Designing a minibinder against a ubiquitin hydrolase

A sheet bearing aliphatic and aromatic side chains among polar groups poses a chemical problem: a binder must cover the greasy parts without stranding hydrogen-bonding groups away from water. Here that surface belongs to ubiquitin carboxyl-terminal hydrolase 37-like isoform X1 from Eupercaria, and a 67-residue minibinder lays two helices across it.

The target sequence, possibly a single domain: MQNTRTCKSCGAQSTRQEDFSNLSLNLAPGGSVQQMLQDYLMETELDFHCECGGNKSGQQSTFATLPKVLMLHLKRFQFTPFLQLEKLSDPIDLYRELLVTSAQADGWYSLASVISHLGSGGNEGHYVSDGMHPDTQLDDPADLWLAFNDTKVTESTGAAVCKQRQRTAYVLFYQRRVREQDYQPDTRL

The starting binder: SKEERKEELRAEMLLQLRRYRRGLKQLQEEAEEVESLEEILQIARQADALFRAFMKSYRAYQEYLNQ

Structure prediction before any mutation:
């Protein structure tokens, strides 16, 4: 990841490279994972004392290179001012595909696994995971997935996972596609 | 004592929160180098285990406070 800071008063820029970043995304209720990632990368304001005398800067992030697997953590759990843990159960659109832009290239990613928290809050709840069947390839017409609920393993489909986990998914894994000639991206907004 | 138990539960919760945050960073770094779906599923299970450990400690602390 590259992080760029720009002074709001004079426009001076400073760029720092990192080998990884914490990809914990704020929820966009009713929005897509693509939107949430774009919001994460967008410029945010921070306090910074510049040589010009300015005290505000913008900071934004970009991918320096594209990883083989992208792990996205969704910020569904937050502390109140009274140190109680709250769960945000807002729905998000779990799209099968994700476009990721880096400094060097764009890459398409396909959803490979979802970790979900079922239940209303931190005091009660149950955790499940869903993943593509390990013996399958991307775009397999069977769309075979496995659902893991403690020791119980059942069959599912990627389409069913994306429909059923919209309010509960909190960790997503996207795998980079390596054969683009067989790929037909979902271009929905 | 009750106060010692309260502080033990709070300390355990804070320890597990730090482990969860640190563990997620490590798993995100590991995810950059994986090549197979089996490896992705293993990382997913580890992330889930870290979160479950934190939530268990949080629940224990909150239940003690709400007696």
């Amino acid at each position: 990841m590259q992080n760029t800071r720009t002074c709001k008063s004079c426009g001076a820029q400073s760029t720092r490279q990192e080998d990884f970043s914490n990809l914990s995304l704020n929820l966009a209720p009713g929005g897509s994972v693509q939107q949430m990632l774009q919001d994460y990368l967008m410029e945010t304001e921070l306090d910074f004392h510049c040589e010009c005398g300015g005290n505000k800067s913008g900071q934004q992030s970009t991918f320096a290179t594209l990883p083989k697997v992208l792990m996205l953590h969704l910020k569904r759990f937050q502390f109140t001012p009274f140190l109680q843990l709250e769960k945000l159960s807002d729905p998000i659109d779990l799209y099968r595909e994700l476009l990721v832009t880096s400094a060097q290239a764009d890459g398409w990613y396909s959803l490979a696994s979802v970790i979900s928290h079922l239940g209303s809050g931190g005091n009660e709840g149950h955790y499940v995971s869903d993943g593509m069947h390990p013996d399958t390839q991307l775009d397999d017409p069977a769309d075979l997935w496995l659902a893991f609920n403690d020791t119980k393993v059942t069959e599912s489909t990627g389409a069913a996972v994306c429909k059923q986990r919209q309010r509960t998914a909190y960790v997503l894994f996207y795998q980079r596609r390596v054969r683009e000639q067989d790929y037909q991206p979902d271009t929905r907004l | 004592s009750k106060e010692e138990r309260k502080e033990e539960l709070r300390a355990e919760m804070l320890l597990q929160l730090r482990r969860y945050r640190r563990g997620l960073k490590q798993l995100q770094e590991e995810a950059e180098e994986v090549e197979s779906l089996e490896e992705i599923l293993q990382i997913a299970r580890q992330a889930d285990a870290l979160f479950r450990a934190f939530m268990k400690s949080y629940r224990a602390y909150q239940e003690y406070l709400n007696q």

All structures and outcomes here are computed, with no experimental support. Each trial edits the best design so far, called the reference. Edited residues belong to the binder, and the partners they touch belong to the target.

Trial 1 is L41Y+F51H, both in helix 2. Leu41 rests on Gly131, and Phe51 sits among Phe77, Tyr127 and Tyr170. Following these edits, the binder is predicted to bind far more strongly, and it becomes the reference. Tyr41 adds contacts with Pro134 and Phe148 and a hydrogen bond to the Met132 backbone. His51 keeps the aromatic neighbours and hydrogen-bonds to Tyr127. Pairing ring packing with a polar bond probably helps, though neither edit can take sole credit.

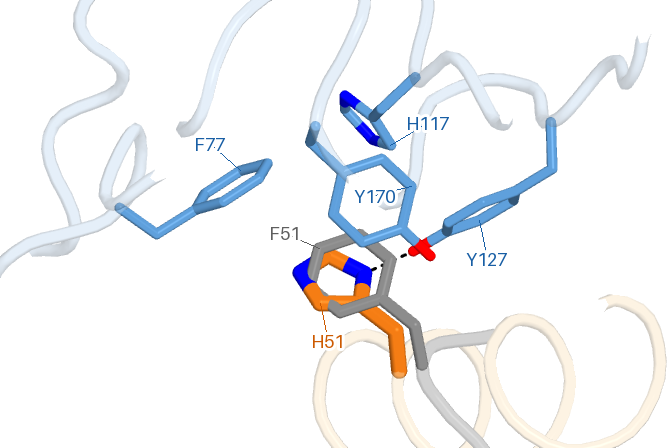
F51H beside target Phe77, Tyr127 and Tyr170, with the old side chain gray, the new one orange and target residues blue. Throughout, dashed lines are the polar contacts of just the one model drawn; the text counts only contacts that most of the models share.

Trial 2 is M13F+A31F, in helix 1. Met13 lies against Phe79, while Ala31 grazes Val69 and Met71. Once edited, the binder is expected to grip far more loosely than the reference. No reliable bound structure emerges, but a phenyl ring may be too bulky for position 31.

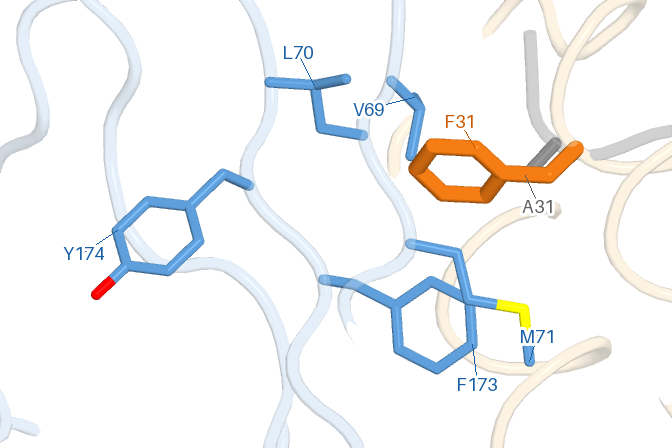
A31F, laid onto the earlier design's pose, near target Val69, Met71 and Phe173.

Trial 3 is I40R+F54W, in helix 2. Ile40 contacts Val69 and Phe173, and Phe54 contacts Phe79 and Leu85. Introducing the pair sharply decreases predicted affinity and leaves the binder's placement uncertain. Burying arginine's charge on a nonpolar patch is a plausible cost, as is tryptophan's extra size.

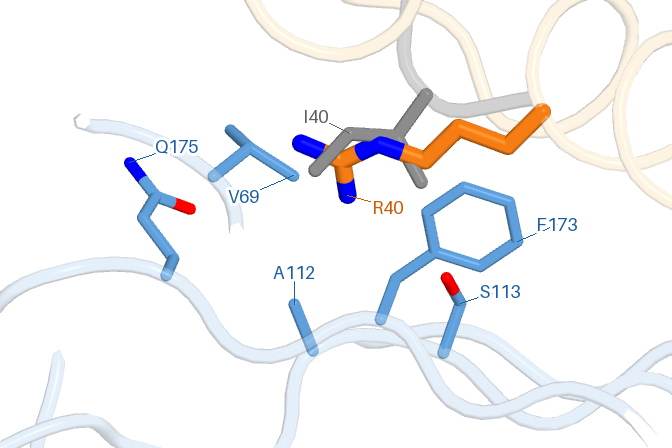
I40R near target Val69, Ala112 and Phe173.

Trial 4 is A31G+R59Q. Ala31 lightly touches Val69 and Met71, and Arg59, late in helix 2, brushes Glu124. Computed affinity falls far below that of the reference, with no dependable pose. Such light contacts hardly explain this, though glycine may destabilize the helix and glutamine gives up a possible charge attraction.

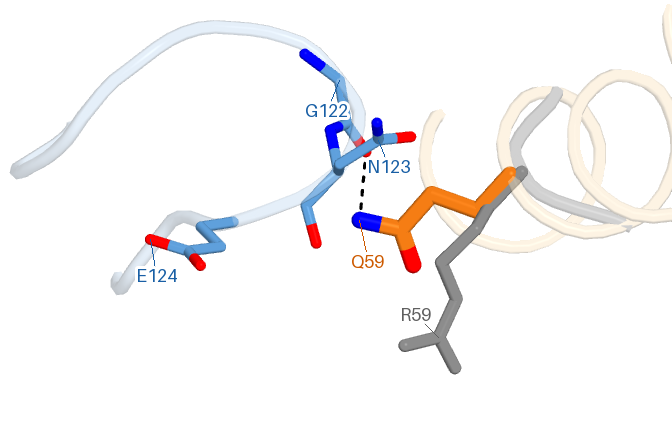
R59Q near target Gly122, Asn123 and Glu124.

Trial 5 is E32K+F54E. Glu32, near the end of helix 1, meets Pro67 and shares a backbone hydrogen bond with Lys68, while Phe54 covers Phe79 and Leu85. This variant is predicted to bind much more weakly, and its contacts cannot be assigned. Glutamate probably suits the greasy patch poorly, and the new lysine may repel target Lys68.

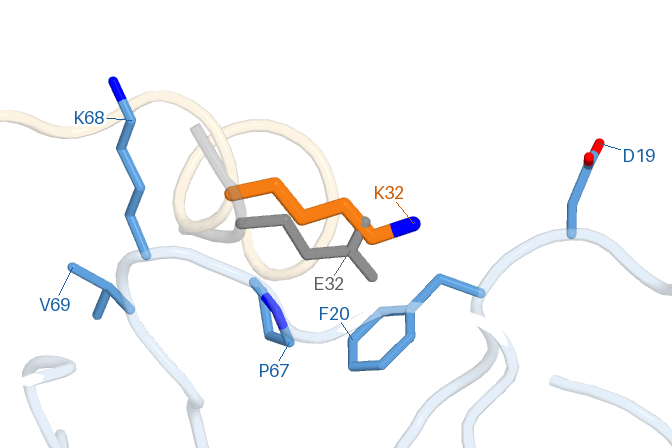
E32K near target Phe20, Pro67 and Lys68.

Trial 6 is L24N+R52N. Leu24 in helix 1 lies on Met71 and His73, and Arg52 in helix 2 leans on Tyr127. With both replaced, the modelled grip is far looser, and no convincing complex forms. Short, polar asparagine may cover these surfaces poorly, and it also tends to weaken helices.

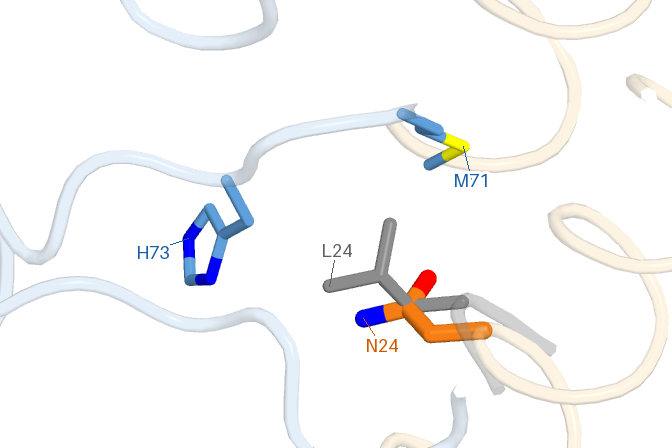
L24N beside target Met71 and His73.

Trial 7 is Q28W+Y41I. Gln28 in helix 1 touches Met71 and hydrogen-bonds to the Leu23 backbone. Tyr41 bonds to the Met132 backbone amid Gly131, Pro134 and Phe148. These edits greatly reduce predicted affinity. The new geometry is unresolved, but both hydrogen bonds are probably lost, since isoleucine has no hydroxyl and tryptophan is shaped quite unlike glutamine.

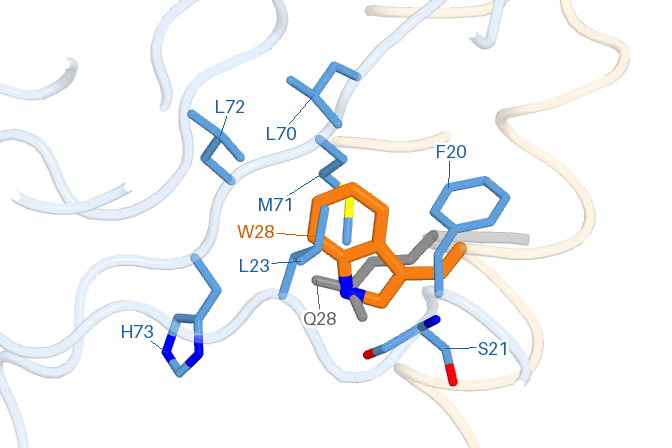
Q28W near target Ser21, Leu23 and Met71.

Trial 8 is A44L+A47N, in the middle of helix 2. Ala44 sits against Ile115 and Phe173, while Ala47 just reaches Met71, Ile115 and Tyr170. Expected affinity drops steeply, and the binder has no trustworthy placement. Where a methyl group already meets the sheet, leucine may push the helix away. Asparagine may also lack a polar partner.

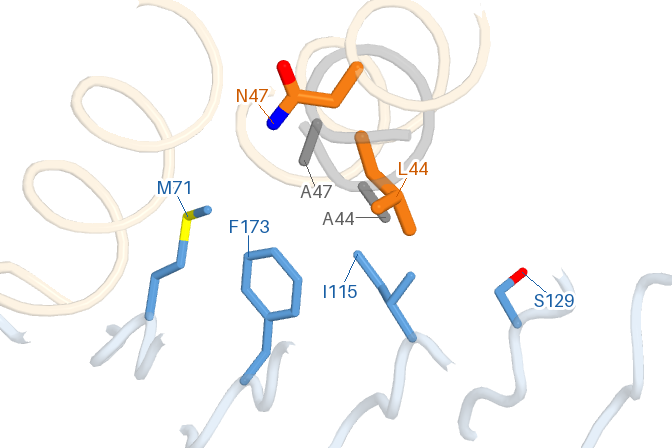
A44L+A47N, laid onto the earlier design's pose, near target Met71, Ile115 and Phe173.

Trial 9 is E33D+L37K. Glu33 ends helix 1 without a steady partner, and Leu37, early in helix 2, touches Met132 and Pro134. The variant is predicted to bind about as strongly as before, so the reference stays. Asp33 grazes Lys68, while Lys37 keeps both contacts and hydrogen-bonds to the Thr136 backbone. Lysine's hydrocarbon stem apparently stands in for leucine.

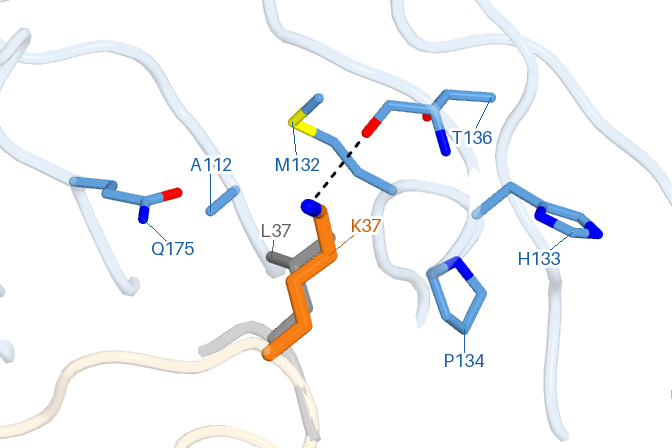
L37K beside target Met132, Pro134 and Thr136.

Trial 10 is E29K+H51I. Glu29 in helix 1 lies near the similarly charged Asp19, and His51 bonds to Tyr127 within the aromatic cluster. Once these edits are made, the binder is expected to grip more loosely. Lys29 meets Phe20, while Ile51 loses Phe77 and the hydrogen bond. Binder Arg52 gains a bond to the Tyr127 backbone, and binder Met55 leaves Glu124. The losses at position 51 plausibly outweigh any relief of repulsion.

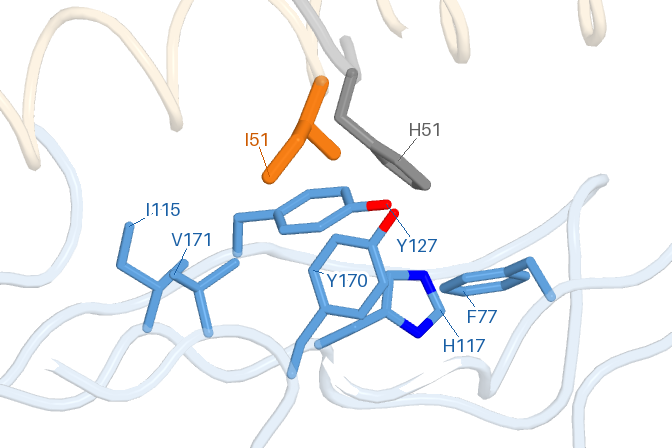
H51I among target Phe77, Tyr127 and Tyr170.

Trial 11 is R10K+V34T. Arg10 in helix 1 skims Leu83, and Val34 in the connecting loop rests on Val69. Introducing the pair increases predicted affinity, and both edits are carried forward. Lys10 settles against Leu83, whereas Thr34 only brushes Lys68 and Val69. Closer packing at position 10 may help, but these small shifts do not clearly explain the gain.

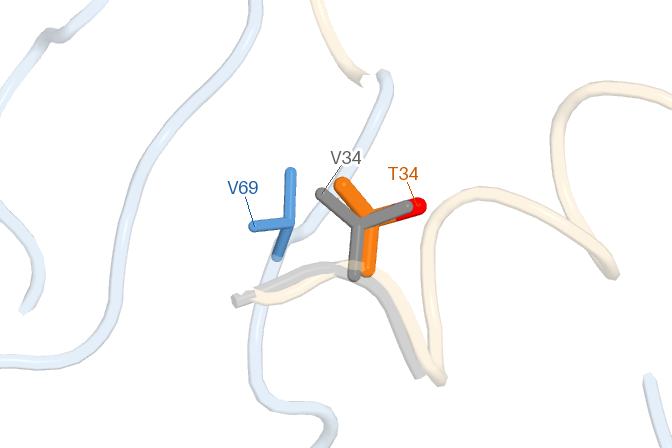
V34T beside target Val69.

Trial 12 is E32A+D48M. Glu32 touches Phe20 and Pro67 and bonds to Lys68 through the backbone. Asp48 in helix 2 touches Tyr127 and hydrogen-bonds to Tyr170. Computed affinity rises, making this the reference. Ala32 retains Phe20 and the backbone bond, while Met48 trades the Tyr170 bond for packing across Ile115, Tyr127 and Ser129. Binder Ile43 also reaches Met71, although binder Glu29 approaches the acidic Asp19. Replacing carboxylates with nonpolar groups probably makes the interface easier to bury.

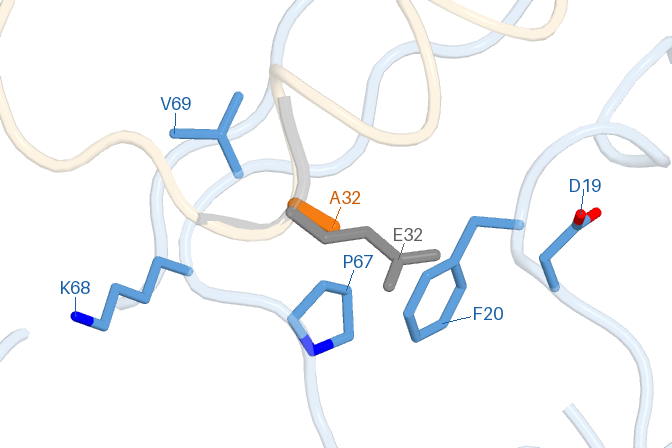
E32A near target Phe20, Pro67 and Lys68.

Trial 13 is L24A+E33L. Leu24 contacts His73, and Glu33 now grazes Lys68. Predicted binding is about as strong as before, and neither edit is kept. Both new residues touch those partners only lightly, and among other losses, binder Leu17 leaves Phe79 and binder Gln28 drops its bond to Leu23. Leucine's bulk at position 24 therefore seems dispensable, so trial 6 may reflect asparagine itself or the change at position 52.

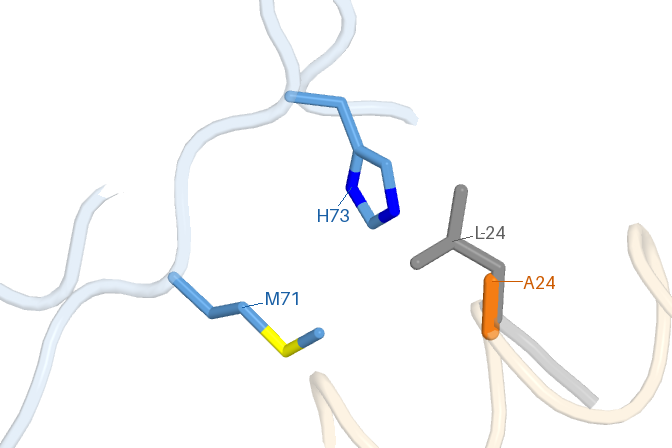
L24A beside target Met71 and His73.

Trial 14 is E29K+A47I. Glu29 sits against Asp19, and Ala47 skims Met71, Ile115 and Tyr170. The binder is expected to grip about as tightly as the reference, which stands. Lys29 forms a salt bridge with Asp19, and Ile47 presses on Met71, Ile115 and Val171. However, binder Tyr20 loses its hydrogen bond to His73, and binder Leu27 and Ile43 leave Met71, so gains and losses may cancel. Tolerance of E29K here also points toward H51I as the liability in trial 10.

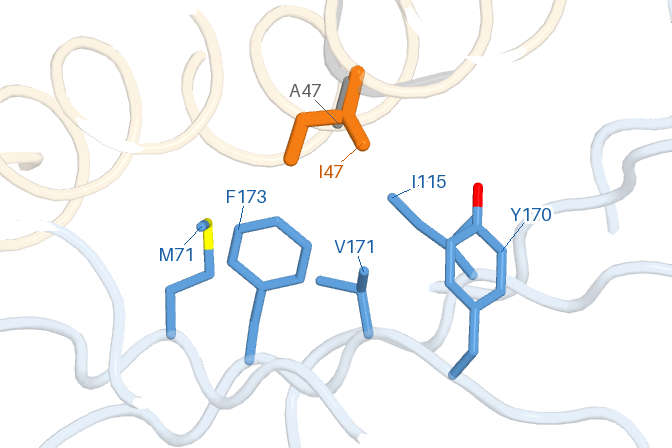
A47I near target Met71, Ile115 and Val171.

Trial 15 is K56R+Q62L, toward the end of helix 2. Lys56 touches Glu124, and Gln62 hydrogen-bonds to Gln84 and the Leu83 backbone. Introducing them leaves predicted affinity essentially unchanged, and the reference is retained. Arg56 forms a salt bridge with Glu124, perhaps offsetting the bonds lost by Leu62, which merely grazes Gly122.

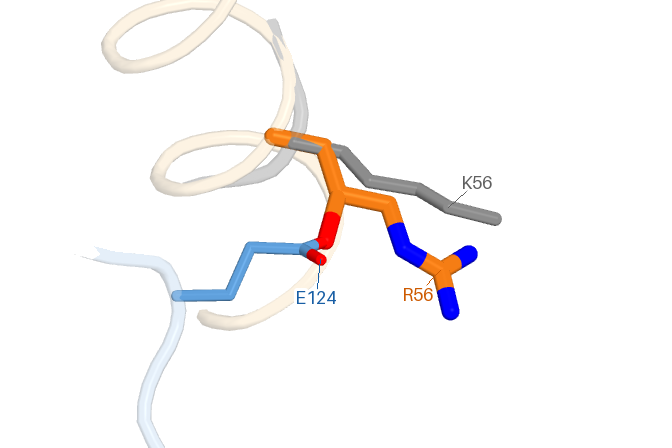
K56R beside target Glu124.

Trial 16 is M48H+H51W. Met48 spans Ile115, Tyr127 and Ser129, and His51 nestles among Phe77, Tyr127 and Tyr170. Modelled affinity decreases greatly relative to the reference. His48 keeps only Tyr127, and binder Ile43 leaves Met71. Trp51 still hydrogen-bonds to Tyr127 but exchanges Tyr170 for Leu85. That bond alone seems insufficient when the surrounding packing changes.

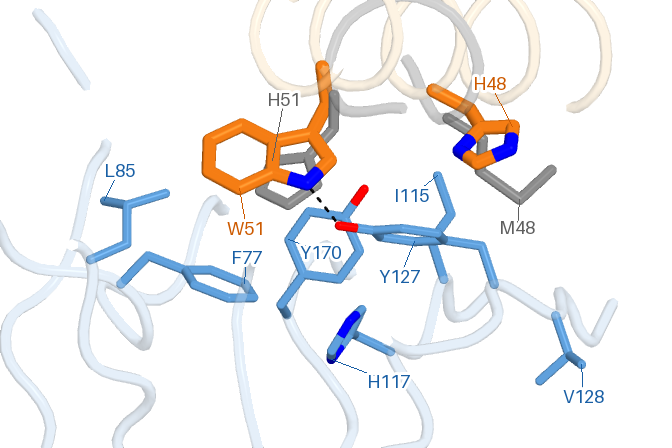
M48H+H51W near target Phe77, Leu85, Ile115, Tyr127 and Tyr170.

The best design comes from trial 12 and carries R10K+E32A+V34T+L41Y+D48M+F51H. It is predicted to bind far more strongly than the start, with a confidently modelled interface.

Its sequence: SKEERKEELKAEMLLQLRRYRRGLKQLQEEAAETESLEEIYQIARQAMALHRAFMKSYRAYQEYLNQ

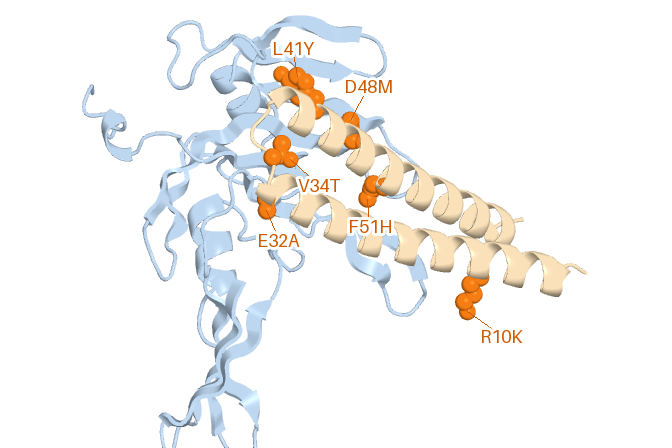
The final complex, with the target pale blue, the binder pale orange and side chains that differ from the start as orange spheres.

Because the edits come in pairs, preferences at single positions remain inferences. The predictions favor a nonpolar stripe along binder helix 2: Ile40, Ile43, a small Ala44 and a flexible Met48 over target Val69, Met71, Ile115 and Phe173, then Phe54 and Tyr58 over target Phe79 and Leu85. They favor rings that both pack and hydrogen-bond, namely tyrosine at binder position 41 and compact histidine at 51. On helix 1, they favor Gln28 reaching the target backbone and alanine at 31 and 32.

Binder positions 29, 33, 37, 56 and 62 appear more forgiving, although the variants with added salt bridges show no net predicted gain. The predictions argue against charge at 40 or 54, extra bulk at 31, 44 or 51, isoleucine in place of the polar rings, and glycine or asparagine on the helical faces that meet the target.